# Editing a minibinder against a bacterial metal-sensitive transcriptional repressor

The target is a metal-sensitive transcriptional repressor from bacteria.

Target sequence: MSDLDRSKDARKKGLLSRLARVEGQIRAIRRMIEEGERCESIAQQLAASRTAVNKAFCEMMACAIENEIDEEGLLNDAVQKKLSELTRILTKYG

Starting binder sequence: PSEAERRRARATSNLEEVLDIILENLEEKAPKVKSVQDKSKLFYEIIYDAVLEAKAKGRGEGFDFLLRFAERLRSQ

Backbone model:
């Protein structure tokens, strides 16, 4: 398995893990609503889920531009390093 | 080296410059933007500006794919 394939597998695994966490958060929020939990507590949990989804979106924006560069045949170690930094910046402020 | 290899090397070097411009602008501006929609707008604007800046310096050859990518983001 190439280093590129390993990197793409790691990104996929990380994204699926993040989305699985979001699924659990949404299920918990539904239970909170059904059980009459305080609106402030529900809002706090919704905010956490929103943050997690925003980070996934930012990671996908970084993935999308990486794929465009790869399809053009311009992906090398130096470019990958810069794209990793781009991913970090986009997801840090998500 | 072949002509094709020289062209690829120039394209790669130009891409590194464009990415540096994008990174610098993202690091400055991304903390100030909260919504997903506004982040997408910021990202395509930064890509457009970086490619245009490189083109003005004669270093944007072959990066029309980035402009097309930015336009797809804009149309979201």

Every structure here is a computed model, and every effect on binding is a prediction rather than a measurement.

## Nonpolar contacts from helices 1 and 3

The first trial changes binder Phe65 to His. In the starting design, which serves as the current lead, this helix 3 ring lies against target Glu68, Ile69, Glu72 and Leu74. If the edit is made, the binder is predicted to bind worse. Histidine keeps target Glu68 and Ile69 and picks up Ile65, but loses Glu72 and Leu74. A smaller, more polar ring probably covers this partly nonpolar patch less well, and Phe65 stays.

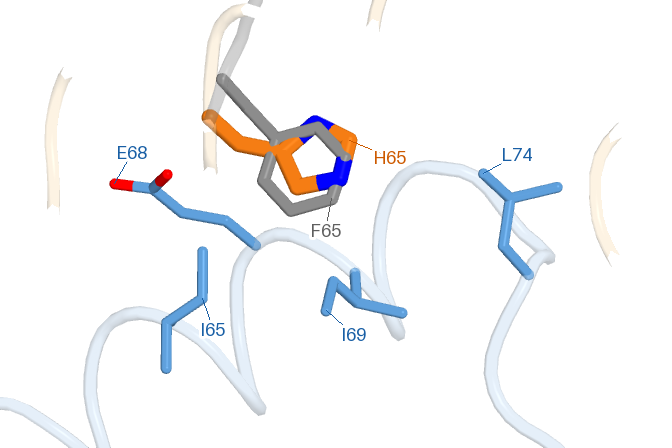
Binder Phe65 to His, with the old side chain in gray, the new one in orange, and target Ile65, Glu68, Ile69 and Leu74 in blue. Dashes in these pictures mark polar contacts in a single prediction; some don't hold up in repeat predictions, and the text doesn't count them.

Next, binder Leu19 to Asp replaces a helix 1 side chain that touches target Lys82 and Leu83. The variant behaves in the model as a severely compromised binder and is set aside. No reliable bound arrangement emerges, so the aspartate's contacts are unknown. Although an acid near a lysine can look attractive, the likely problem is the cost of stripping water from a charge in a place suited to leucine.

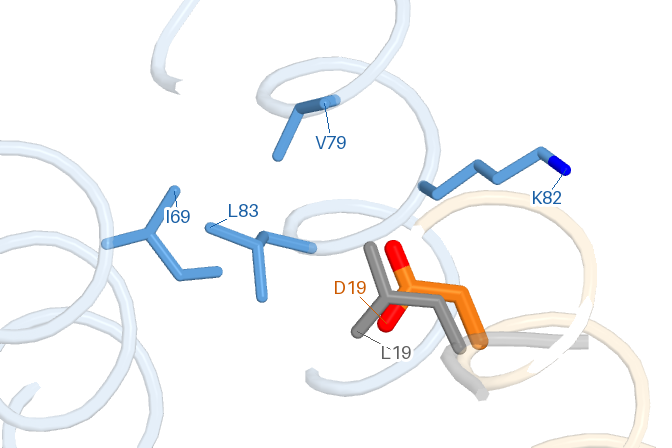
Binder Leu19 to Asp, shown with target Ile69, Val79, Lys82 and Leu83.

One turn earlier, binder Leu15 nestles among target Ile69, Leu74 and Val79. The edit here is Leu15 to Ala, and predicted binding worsens sharply. Alanine only grazes target Leu74 and Val79 and no longer reaches Ile69. Both side chains are nonpolar, which suggests that the loss comes from leaving a hydrophobic space unfilled. The leucine is retained.

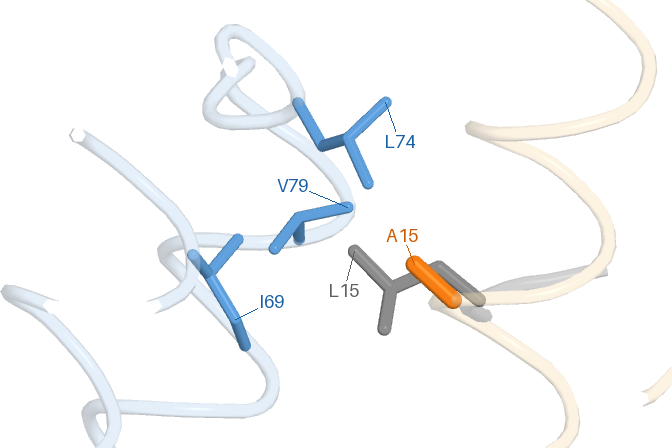
Binder Leu15 to Ala beside target Ile69, Leu74 and Val79.

On helix 3, binder Leu66 to Trp enlarges a residue that rests on target Ile65. If this edit is made, the binder is expected to bind far worse, so it is not kept. Tryptophan still meets target Ile65, and binder Leu73 now reaches target Met61, while binder Asp20 loses its packing against target Lys82. The bulky ring may disturb how the helices sit, although these small contact changes do not explain so large a loss.

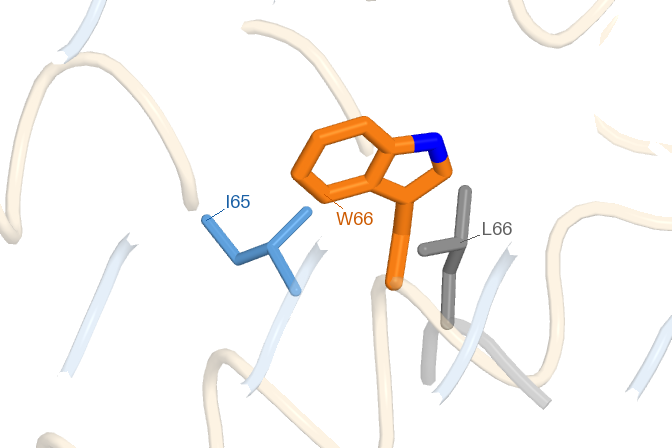
Binder Leu66 to Trp next to target Ile65.

Binder Phe69, also on helix 3, spreads across target Ala64, Ile65 and Glu68. The Phe69 to Leu variant is modelled as a weaker binder. Leucine holds on to target Ile65 alone, so it seems to lack the breadth to cover this stretch of target helix. The current lead keeps its phenylalanine.

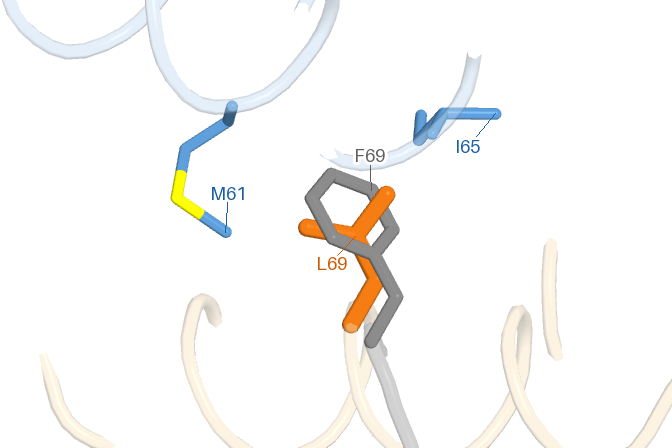
Binder Phe69 to Leu, with target Met61 and Ile65.

## Along helix 1

Binder Arg6, near the beginning of helix 1, makes no lasting contact with the target. For Arg6 to Lys, the computed consequence is that binding holds. Lysine finds no steady partner either, and exchanging positive residues away from the interface presumably changes little that the target can sense. A tie does not replace the current lead, so Arg6 remains.

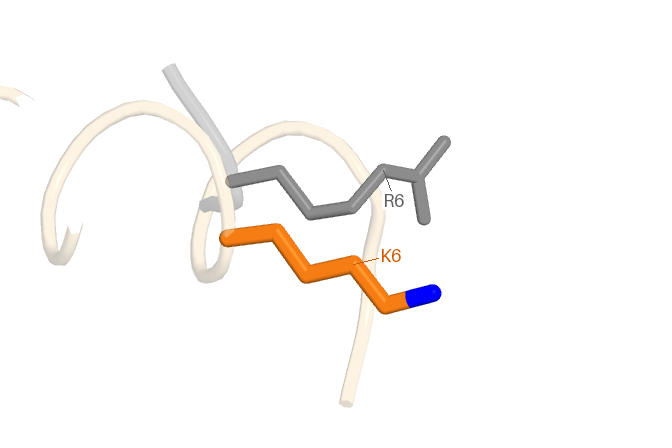
Binder Arg6 to Lys, with no target residue near enough to be drawn.

Binder Glu16 to Asp shortens an acidic side chain that leans on target Lys82. With this edit, the binder is predicted to bind about equally well. Asp16 still touches that lysine and adds a salt bridge and a backbone hydrogen bond to it. Elsewhere, binder Lys39 gains contact with target Leu90, binder Leu19 trades target Leu83 for Val79, and binder Asp20 loses its packing against target Lys82. The gains and losses may cancel, and salt bridges exposed to water often add little. The edit is not carried forward.

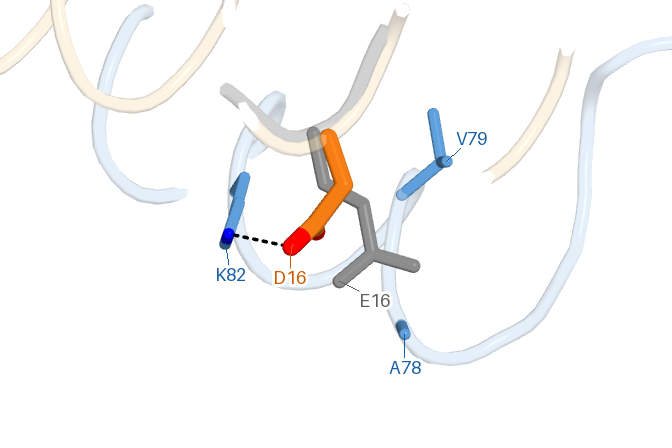
Binder Glu16 to Asp near target Ala78, Val79 and Lys82.

Binder Leu23 sits against target Lys82, Glu85 and Leu86, and the next trial changes Leu23 to Ile. In the model, this variant is roughly equivalent to the current lead. Isoleucine keeps the same neighbours and also reaches target Ile89. The site appears to accept either branching pattern at this size, and the added contact brings no clear benefit. Leu23 stays.

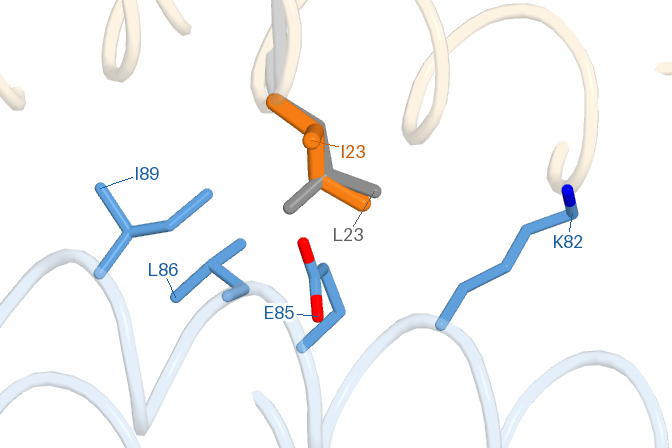
Binder Leu23 to Ile among target Lys82, Glu85, Leu86 and Ile89.

## Where helices 1 and 2 meet the target

On helix 2, binder Lys39 lies against target Tyr93 and donates a hydrogen bond to its backbone. The edit in this trial is Lys39 to Leu: predicted binding improves. Leucine gives up those interactions and settles against target Leu90, while binder Leu19 gains target Val79. A nonpolar side chain probably suits this spot better than a flexible, charged one, enough to outweigh the lost hydrogen bond. This variant becomes the current lead.

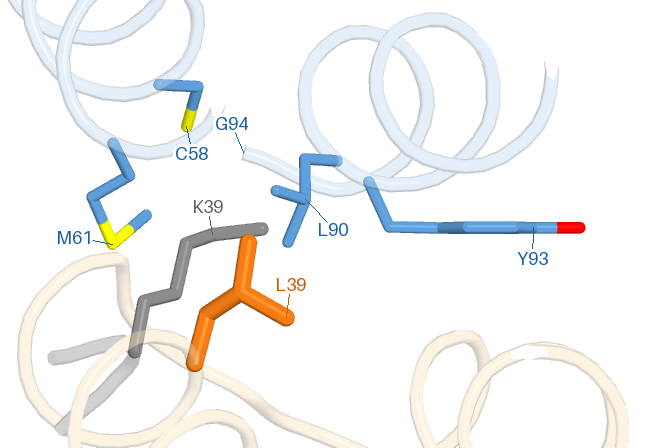
Binder Lys39 to Leu, with target Cys58, Met61, Leu90, Tyr93 and Gly94.

Back on helix 1, binder Arg8 forms a hydrogen bond to the backbone of Gly73 in a target loop. If Arg8 is changed to Ile, the binder is expected to bind about as well as the current lead. Isoleucine cannot make that bond and only brushes target Gly73 and Leu74. The bond therefore seems to be worth little, perhaps because water can replace it. The edit is left out.

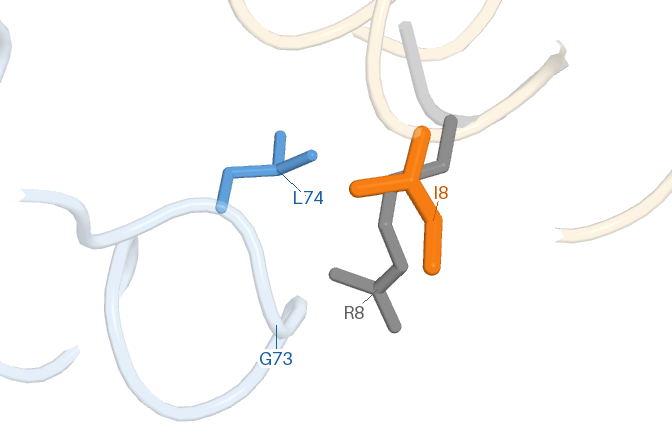
Binder Arg8 to Ile beside target Gly73 and Leu74.

Binder Ile22 to Gln alters a helix 1 residue in only glancing contact with target Leu86. The variant is computed to be a poorer binder. Glutamine actually makes fuller contact with that leucine, and binder Ala11 meets target Leu74, though binder Leu19 loses target Val79. A polar amide may be an unfavourable neighbour for leucine, or isoleucine may help support the binder's own fold. Ile22 is kept.

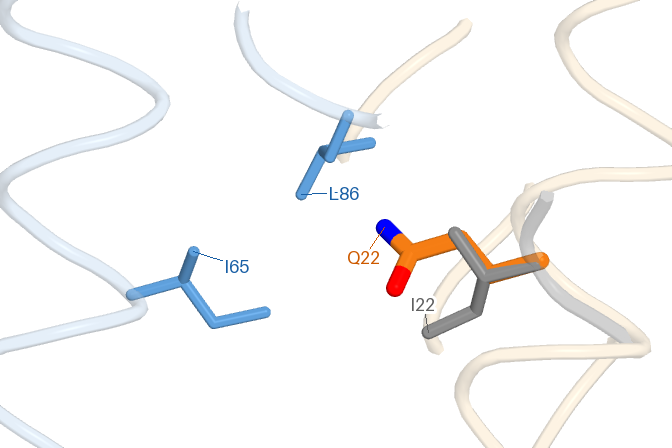
Binder Ile22 to Gln, shown with target Ile65 and Leu86.

Binder Leu39 to Gly removes the helix 2 side chain that now meets target Leu90. The predicted consequence is a steep drop in binding. Glycine has no stable contact with the target, and binder Val36 also comes away from target Asn54 and Phe57. Glycine probably both leaves a gap and loosens the helix, which would explain why the effect spreads to a neighbour. Leu39 remains.

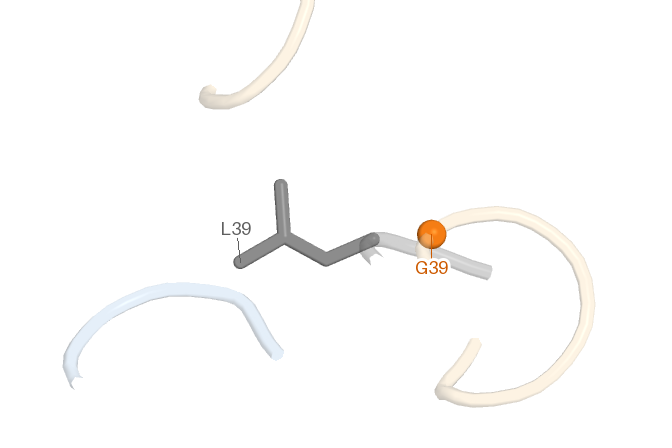
Binder Leu39 to Gly, with no target residue close enough to appear.

Binder Val36, on helix 2, touches target Asn54 and Phe57 in the current lead. If Val36 is changed to Pro, the model predicts weaker binding. Proline keeps target Asn54 but loses the ring of Phe57. That missing nonpolar contact is a plausible cause, as is the constraint proline places on the backbone. The valine stays.

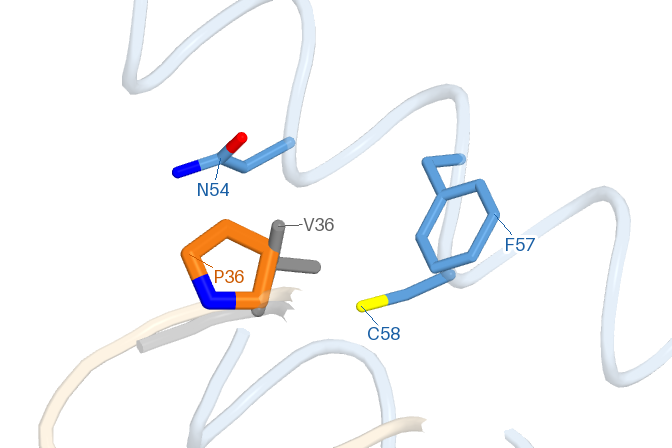
Binder Val36 to Pro near target Asn54, Phe57 and Cys58.

Late in helix 1, binder Ala30 rests against target Tyr93. The Ala30 to Val variant behaves as a compromised binder in the prediction and is dropped. Valine adds target Ile89, and binder Val33, Ser35 and Val36 all gain interactions with target Tyr93. However, binder Pro31 leaves that tyrosine, and binder Leu19 loses target Val79 and Leu83. The extra bulk may shift the binder, gaining local contacts at the expense of the fit farther along the helix.

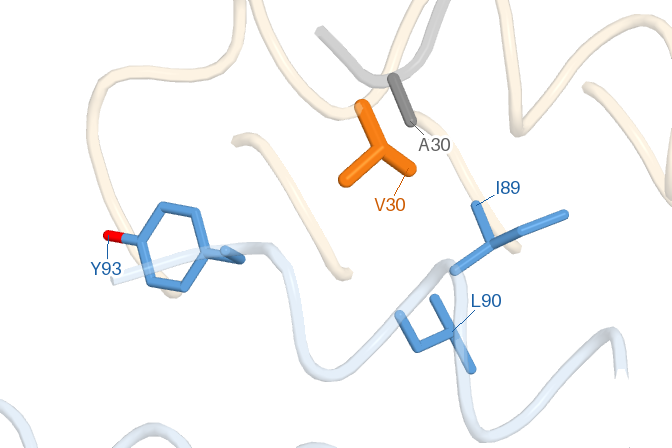
Binder Ala30 to Val, with target Ile89, Leu90 and Tyr93.

## Around target Ile65 and Leu90

The next trial returns to binder Phe69 and its contacts with target Ala64, Ile65 and Glu68. This time the edit is Phe69 to Trp, and computed binding worsens. Tryptophan touches the same residues, while binder Leu19 loses target Val79, so the local contacts offer no clear explanation. Taken with the leucine variant, the result suggests a site matched to the size and shape of phenylalanine, which is retained.

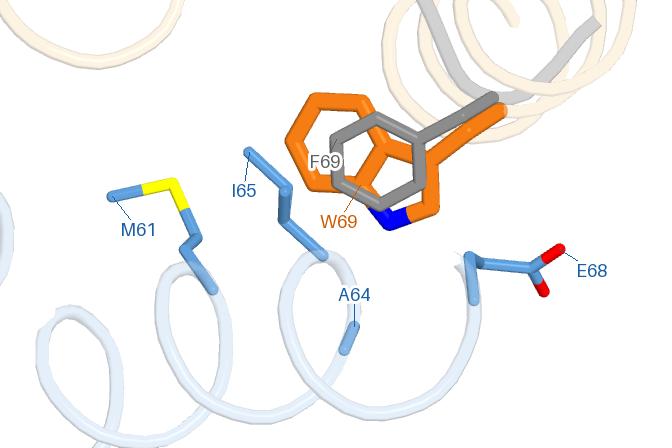
Binder Phe69 to Trp among target Met61, Ala64, Ile65 and Glu68.

From helix 2, binder Phe43 reaches into a cluster formed by target Met61, Ile65, Leu86 and Leu90. If Phe43 is changed to Glu, binding is predicted to be far weaker. Glutamate retains only target Leu90. Binder Val36, Ser40 and Leu66 also lose target Asn54, Phe57 and Ile65, respectively. The ring likely anchors this whole region, and a charge is poorly suited to such oily surroundings. The edit is rejected.

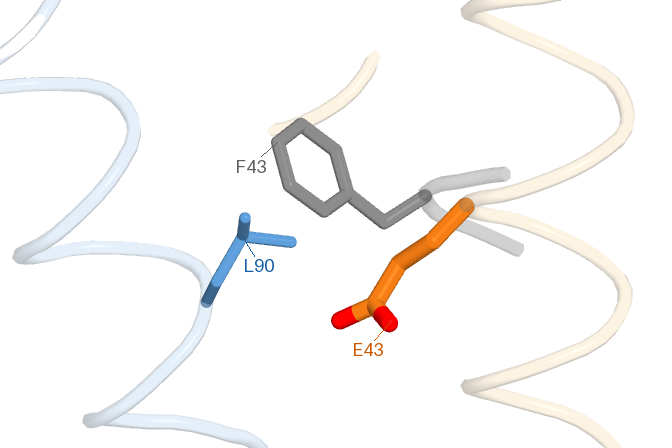
Binder Phe43 to Glu next to target Leu90.

Binder Leu39 to Val shortens the side chain facing target Leu90 while keeping it nonpolar. This variant is modelled as a much poorer binder. Valine touches target Gly94 instead of Leu90. Alongside the lysine and glycine results, this suggests that the position needs reach as well as hydrophobicity, and valine's lower preference for helices may add to the cost. The current lead keeps Leu39.

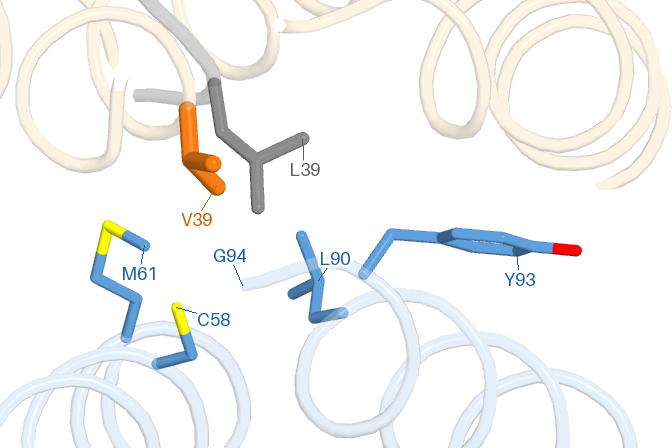
Binder Leu39 to Val, with target Cys58, Met61, Leu90, Tyr93 and Gly94.

## The target's Leu74 loop and the adjoining helix

Binder Phe63, on helix 3, only skims target Leu74. The edit here is Phe63 to Leu, and predicted binding improves. Leucine itself makes no persistent contact with the target, but binder Ala11 now meets target Leu74, while binder Leu19 loses target Leu83. These contacts do not readily explain the gain, though a smaller side chain might let the binder's helices settle more favourably. The variant, carrying both Leu39 and Leu63, becomes the current lead.

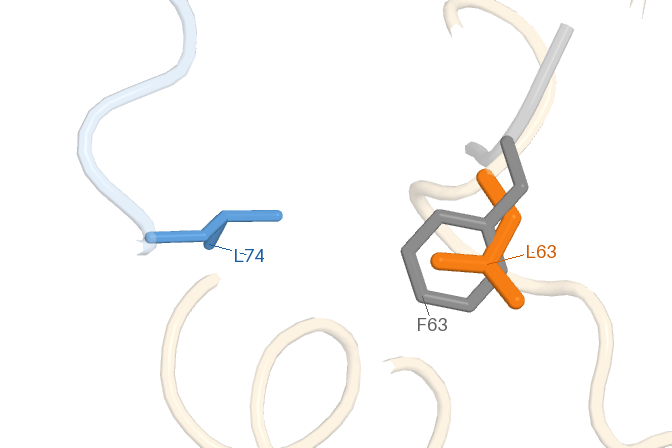
Binder Phe63 to Leu near target Leu74.

Binder Leu19 now lies against target Val79 and Lys82. If Leu19 is changed to Trp, the binder is expected to bind worse. Tryptophan keeps target Lys82 and exchanges Val79 for Ile65 and Leu83. Meanwhile, binder Phe43 loses target Met61 and Ile65, and binder Leu26 moves from target Leu86 to Ile89. The large ring appears to crowd its neighbours out of place. Together with the aspartate result, this points to a need for a medium-sized nonpolar residue, and Leu19 stays.

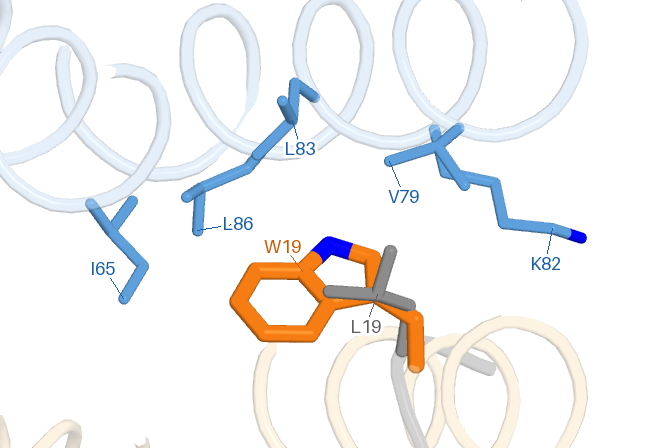
Binder Leu19 to Trp among target Ile65, Val79, Lys82, Leu83 and Leu86.

## The whole interface

The best design in the series carries Lys39 to Leu and Phe63 to Leu. It is predicted to bind far better than the starting design, and its interface is modelled with confidence.

Final binder sequence: PSEAERRRARATSNLEEVLDIILENLEEKAPKVKSVQDLSKLFYEIIYDAVLEAKAKGRGEGLDFLLRFAERLRSQ

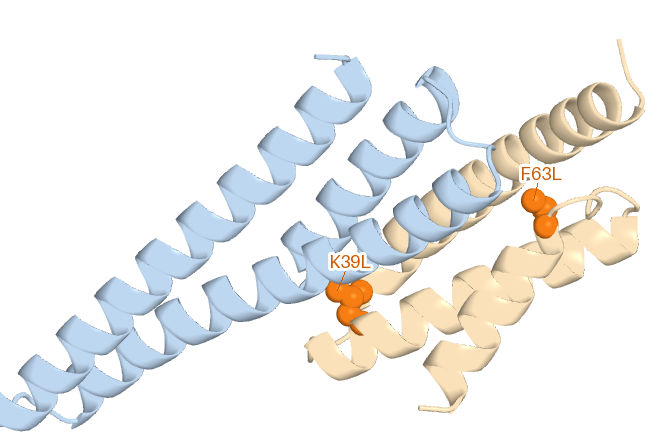
The final complex, with the target in pale blue, the binder in pale orange, and the edited side chains Leu39 and Leu63 as orange spheres.

The predictions favor a binder that covers the target's nonpolar surface with closely fitted hydrophobic side chains. On helix 1, binder Leu15 fills the space by target Ile69, Leu74 and Val79, and binder Leu19 sits by target Val79 and Lys82. On helix 2, binder Phe43 spans target Met61, Ile65, Leu86 and Leu90, binder Leu39 reaches target Leu90, and binder Val36 meets target Phe57. On helix 3, the preferred residues are Phe65, Leu66 and Phe69, which cover the target from Ala64 to Leu74. At the binder's margins, the models prefer isoleucine to glutamine at position 22, alanine to valine at 30, and leucine to phenylalanine at 63.

Binder positions 6, 8, 16 and 23 tolerate the edits tried, and an added salt bridge or contact does not by itself signal better predicted binding. The predictions disfavor acidic residues at binder positions 19 and 43, smaller side chains at 15, 39, 65 and 69, proline at 36, and tryptophan at 19, 66 and 69. At the main contacts, they favor a nonpolar side chain large enough to reach its partner and small enough to leave its neighbours in place.